Q: A tyrosine on one helix of the target, a bacterial nitroreductase family protein, marks a site bordered by arginine-rich loops.

Target sequence: MDFIELLEKRRSIRNFEDKPVPVALIKEIIQDSIKAPNASNKQAWNFIIITNAEFMKKLSDISRQGFIDSVKRNPDSPLKEYAKGLENRKEVNCFFDAPCLVYITGPTNVSTIREDVGILAAYFMLSATNKGLGTCWIGMGGGVRDKAVLKEMGLPEGHHLIAPIIIGYAKDGKIPPMRDRKEPTILKIIE

Starting minibinder: KEYTDEEVQAMAKDPDLLFDGAFELVKNGDRDLERRIREATKGNPEMAKLAKLYISSLRGFSWQ

How does the binder sit there?

A: Its second and fourth helices meet that tyrosine, the target's Y82, and its tail runs past the target's W137. All structures and outcomes here are computed, with none measured. Each variant is compared with the parent sequence, the best design so far.

Q: Take binder substitutions D20N, F61L and Q64F. D20 pairs with target R89, F61 packs against Y82 and M140, and Q64 only grazes the target.

A: The prediction comes out level, so the parent stays. N20 hydrogen-bonds to R89, L61 meets target C94 and M140, and F64 takes up backbone bonding to target S12, which binder W63 loses. Gains and losses may cancel.

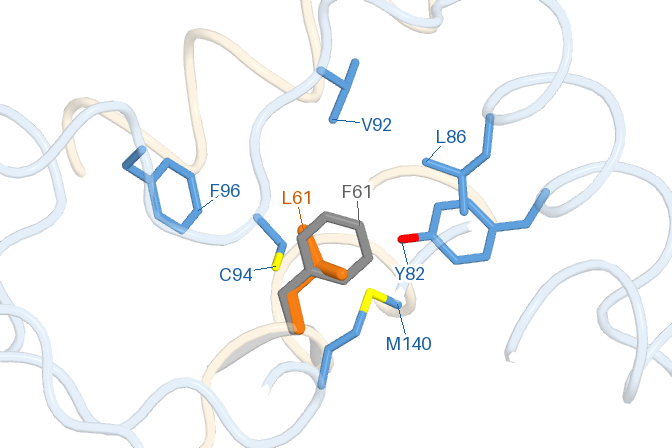
F61L near target Y82, C94 and M140, with the old side chain gray, the new one orange and target residues blue. In every panel, a dashed line is a polar contact in that particular model; the text goes by what most predictions agree on, which may be fewer bonds.

Q: What about F19P, N28F and Y54R? F19 lies against target Y82, G85, L86 and R89, N28 hydrogen-bonds to N15, and Y54 touches Y82.

A: This variant comes out far behind, with no reliable predicted placement. Proline may disrupt the second helix, and both aromatic contacts with Y82 are removed, but the causes cannot be separated.

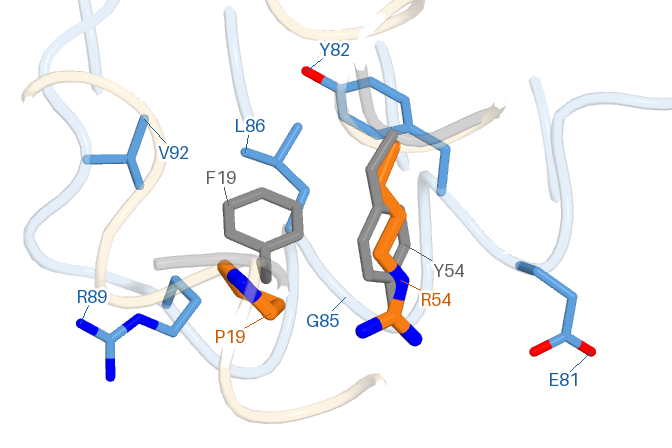
F19P and Y54R, overlaid on the parent's pose, near target Y82 and L86.

Q: And Y54F with L58F? Both original residues rest on target Y82.

A: The pair comes out ahead in the prediction and becomes the parent. Both phenylalanines contact Y82, F54 also reaches target E81, and binder L53 gains target L79. The rings probably enclose the tyrosine more snugly.

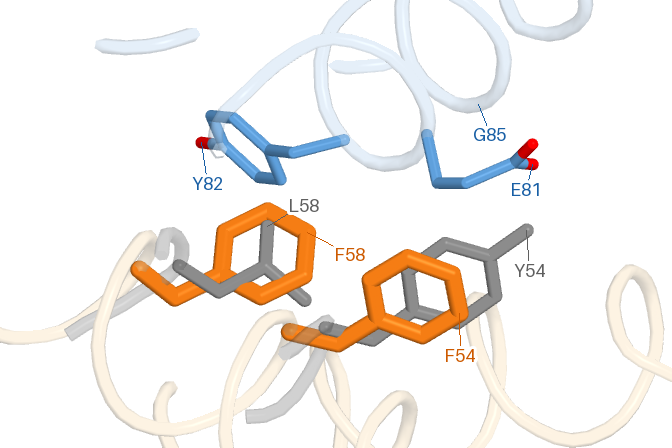
Y54F and L58F beside target E81, Y82 and G85.

Q: Next are G29D, R59Y and W63F. G29 brushes target P176 and P177, R59 sits against R179, and W63 packs on W137.

A: The prediction puts this variant ahead, and all three carry forward. D29 forms a salt bridge with R179, Y59 hydrogen-bonds to it and touches target R14, and F63 retains W137. Replacing charge repulsion with attraction is a plausible explanation.

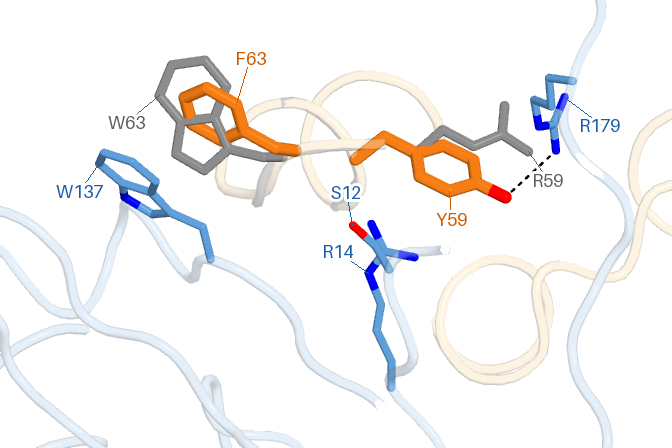
W63F and R59Y among target S12, R14, W137 and R179.

Q: How do R31T, S57D and F61Y fare? R31 bonds to the backbone of target P177, S57 touches Y82, and F61 contacts F67, Y82 and M140.

A: They come out behind. T31 loses the backbone bond, D57 has no stable partner, and Y61 touches only target G139. Thinner packing around Y82 may be the cost.

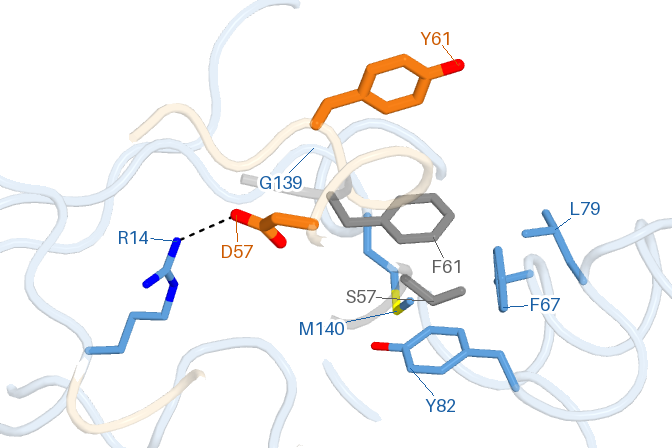
F61Y and S57D near target F67, Y82, G139 and M140.

Q: Consider F19A and L53A. F19 covers the target stretch from Y82 to R89, while L53 meets L79 and Y82.

A: That variant falls far behind in the prediction. A19 scarcely reaches R89, and A53 has no lasting contact. Alanine is probably too short to bury this surface.

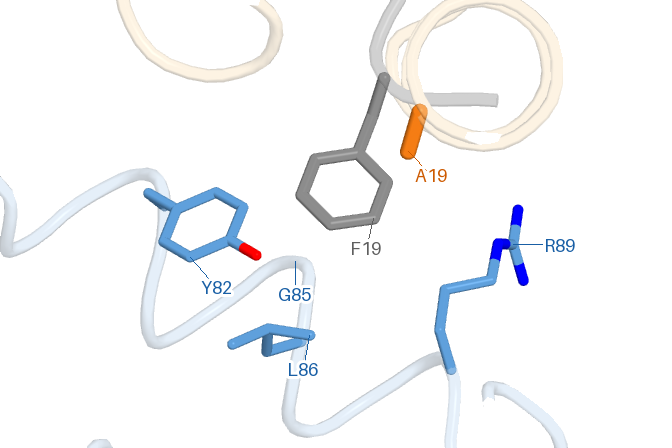
F19A facing target Y82, G85, L86 and R89.

Q: What of D29L, L50D and L53M? D29 pairs with target R179, L50 leans on E81, and L53 touches L79 and Y82.

A: The result is far behind the parent, and the binder finds no dependable pose. Losing a salt bridge while placing an acid beside E81 could be responsible.

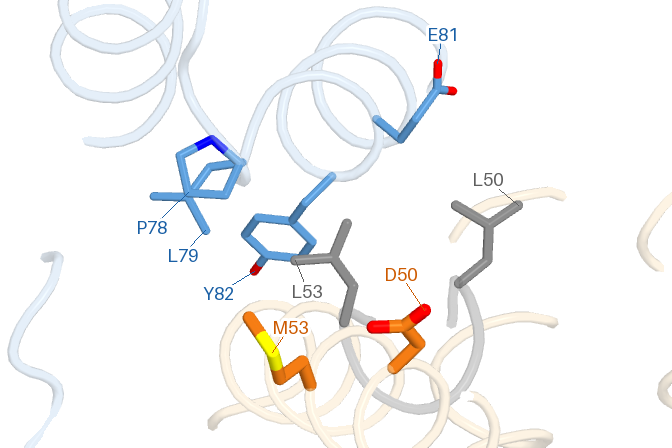
L53M and L50D, overlaid on the parent's pose, near target L79, E81 and Y82.

Q: Now D16Y, D29E and F63Y. D16 and D29 form salt bridges with target R89 and R179 respectively, and F63 lies on W137.

A: These come out behind. Y16 touches target N88, E29 shifts its salt bridging to target R11 and R14, and Y63 keeps W137. The original charge pairs may suit the site better.

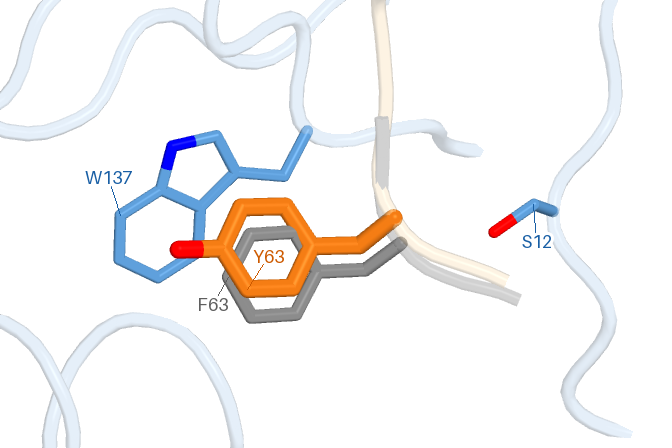
F63Y beside target S12 and W137.

Q: What happens with D20L, F54D and Y59Q? D20 pairs with target R89, F54 contacts E81 and Y82, and Y59 engages R14 and R179.

A: The prediction places them behind. L20 touches R89 without a charge to match it, while D54 and Q59 hardly reach the target. Giving up two rings and a salt bridge probably all adds up.

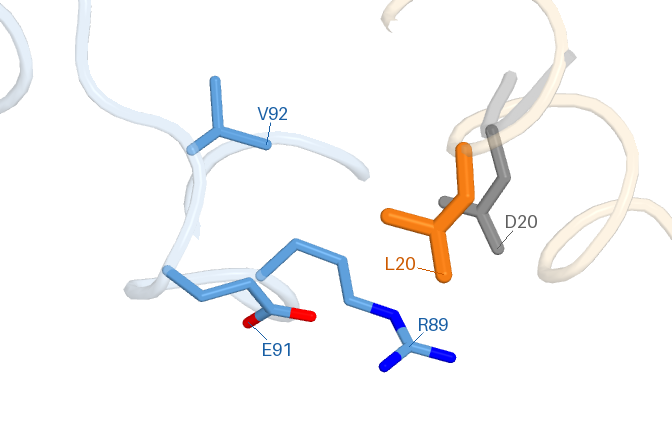
D20L near target R89, E91 and V92.

Q: And D29P, R31L and Y59L? All three original residues contact target R179, with D29 also on P176, R31 on P177 and Y59 on R14.

A: This set comes out behind. P29 and L31 still meet the target prolines, but L59 makes only glancing contact. R179 loses both its salt bridge to position 29 and its hydrogen bond to 59, which likely matters.

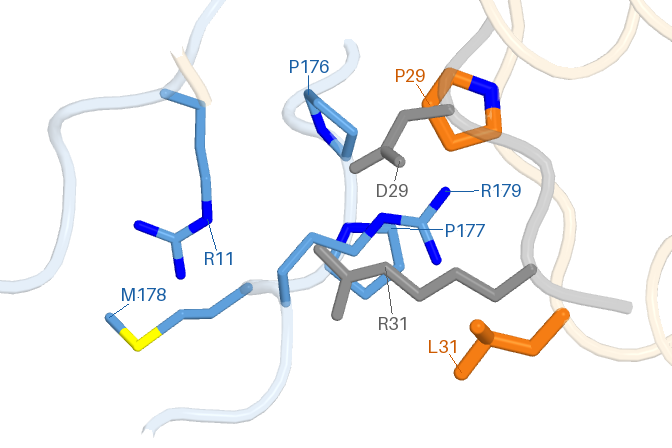
R31L and D29P along target P176, P177 and R179.

Q: Take S57E, F61I and F63A. S57 touches target Y82, F61 sits among F67, Y82 and M140, and F63 covers W137.

A: In the prediction, the variant lands behind. E57 adds target L79, and I61 trades F67 and Y82 for C94 and F96. A63 keeps its backbone bonds but no longer packs on W137, suggesting that those bonds cannot replace ring contacts.

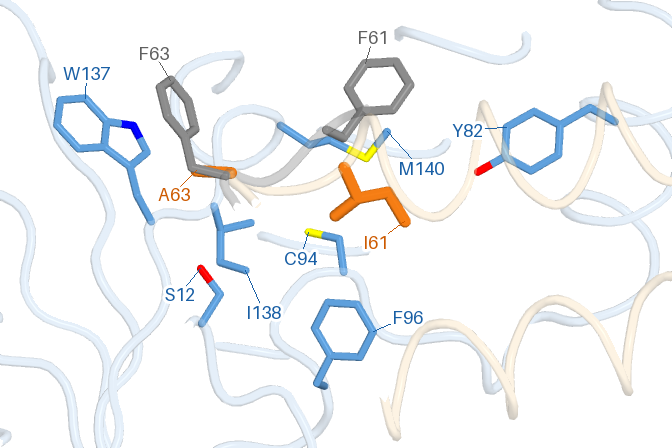
F61I and F63A near target Y82, F96, W137 and M140.

Q: How about F19L, L50F and Q64I? F19 spans target Y82 to R89, L50 touches E81, and Q64's backbone bonds to R10.

A: They come out behind the parent. L19 and F50 keep the same partners, while I64 gives up R10 for target R179. The contacts offer no clear explanation.

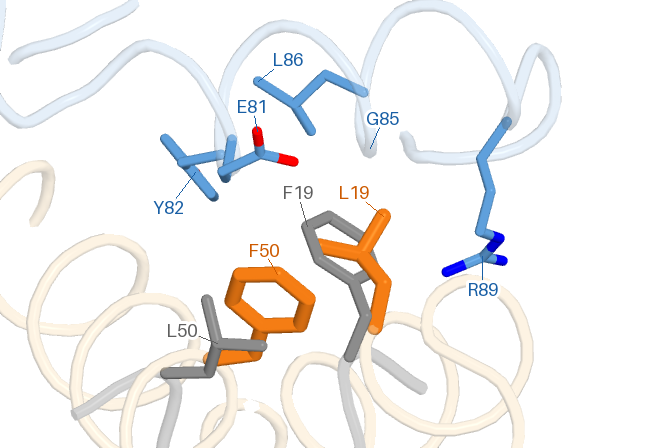
F19L and L50F along target E81, Y82, L86 and R89.

Q: Next come K27R, D29F and F61Y. K27 rests on target N15 and F96, D29 pairs with R179, and F61 meets F67, Y82 and M140.

A: The prediction leaves this variant behind. R27 adds a hydrogen bond to N15, F29 spreads over target P176, P177 and R179, and Y61 turns toward C94 and F96. The added contacts seemingly cannot offset losing the salt bridge and the ring's place by F67 and Y82.

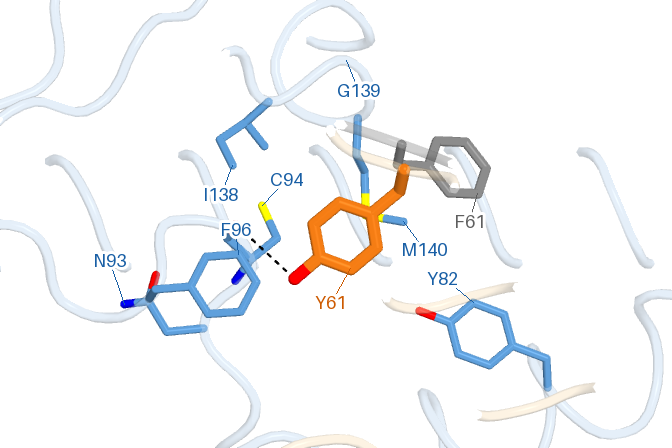
F61Y near target Y82, C94, F96 and M140.

Q: What about F19I, E34V and S57E? F19 contacts target Y82, G85, L86 and R89, E34 pairs with R179, and S57 touches Y82.

A: Together they come out behind. I19 loses Y82 and L86, V34 has no consistent contact, and E57 adds target L79. Reduced packing and a missing salt bridge are both plausible causes.

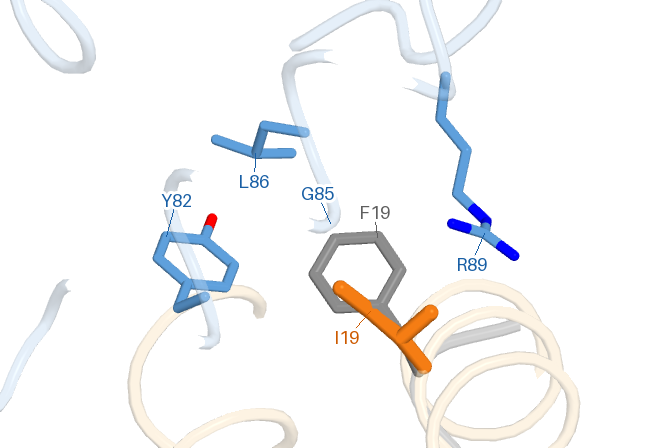
F19I facing target Y82, G85, L86 and R89.

Q: And D16M, F58W and F61Y? D16 pairs with target R89, F58 rests on Y82, and F61 meets F67, Y82 and M140.

A: It is about even in the prediction, and the parent is retained. M16 packs without a salt bridge, W58 extends to target L86, V92 and F96, and Y61 keeps F61's partners. Broader packing may balance the lost charge pair, and tyrosine at 61 appears tolerable when it stays in place.

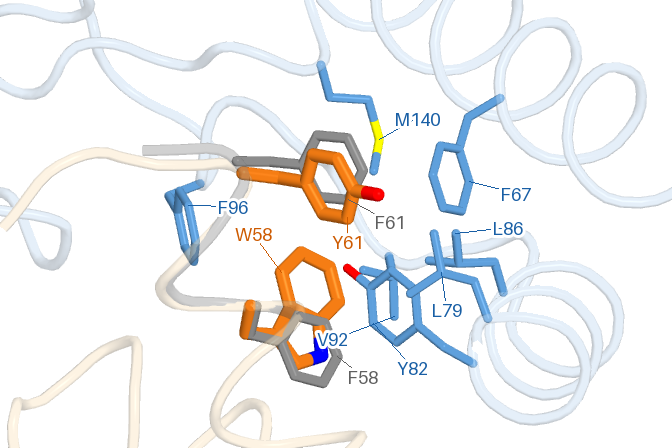
F61Y and F58W among target F67, Y82, L86 and F96.

Q: Consider V26Y, R31L and S57T. V26 touches target R14, R31 contacts P177 close to R11 and R179, and S57 meets Y82.

A: This variant comes out ahead and becomes the parent. Y26 packs on R14 and target F96, with a backbone hydrogen bond to R14. L31 rests on R179 without repelling it, and T57 keeps Y82. Wider packing and less repulsion may both help. R31L also appeared in a variant that fell behind, but that one lacked D29 and Y59.

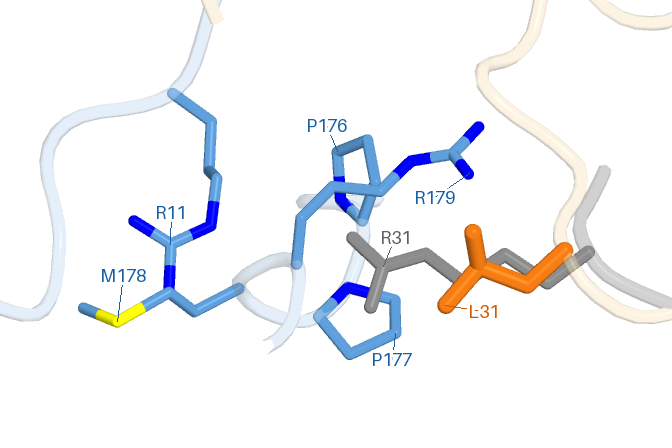
R31L near target R11, P177 and R179.

Q: Which design is best overall?

A: That one, which comes out far ahead of the start, with a confidently predicted interface. It carries V26Y, G29D, R31L, Y54F, S57T, L58F, R59Y and W63F.

Final sequence: KEYTDEEVQAMAKDPDLLFDGAFELYKNDDLDLERRIREATKGNPEMAKLAKLFISTFYGFSFQ

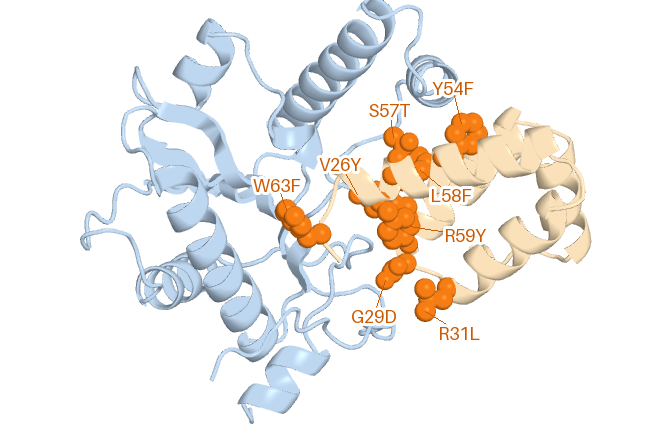
The final complex, with the target pale blue, the binder pale orange and side chains changed from the start as orange spheres.

Q: What does this target want from a binder?

A: The predictions favor nonpolar packing around target Y82, supplied by binder F19, L53, F54, F58 and F61, with a small residue such as threonine at 57. Binder F23 and Y26 cover target F96, and an aromatic ring at 63 lies on target W137.

For the target's arginines, they favor acids and hydrogen-bonding partners: binder D16 and D20 at R89, and D29, E34 and Y59 at R179.

They disfavor shrinking the nonpolar cluster, putting proline at 19, placing acids at 50, 54 or 57, replacing D29, and crowding R179 with positive charge. Because substitutions always came in groups, each preference at a single position remains an inference.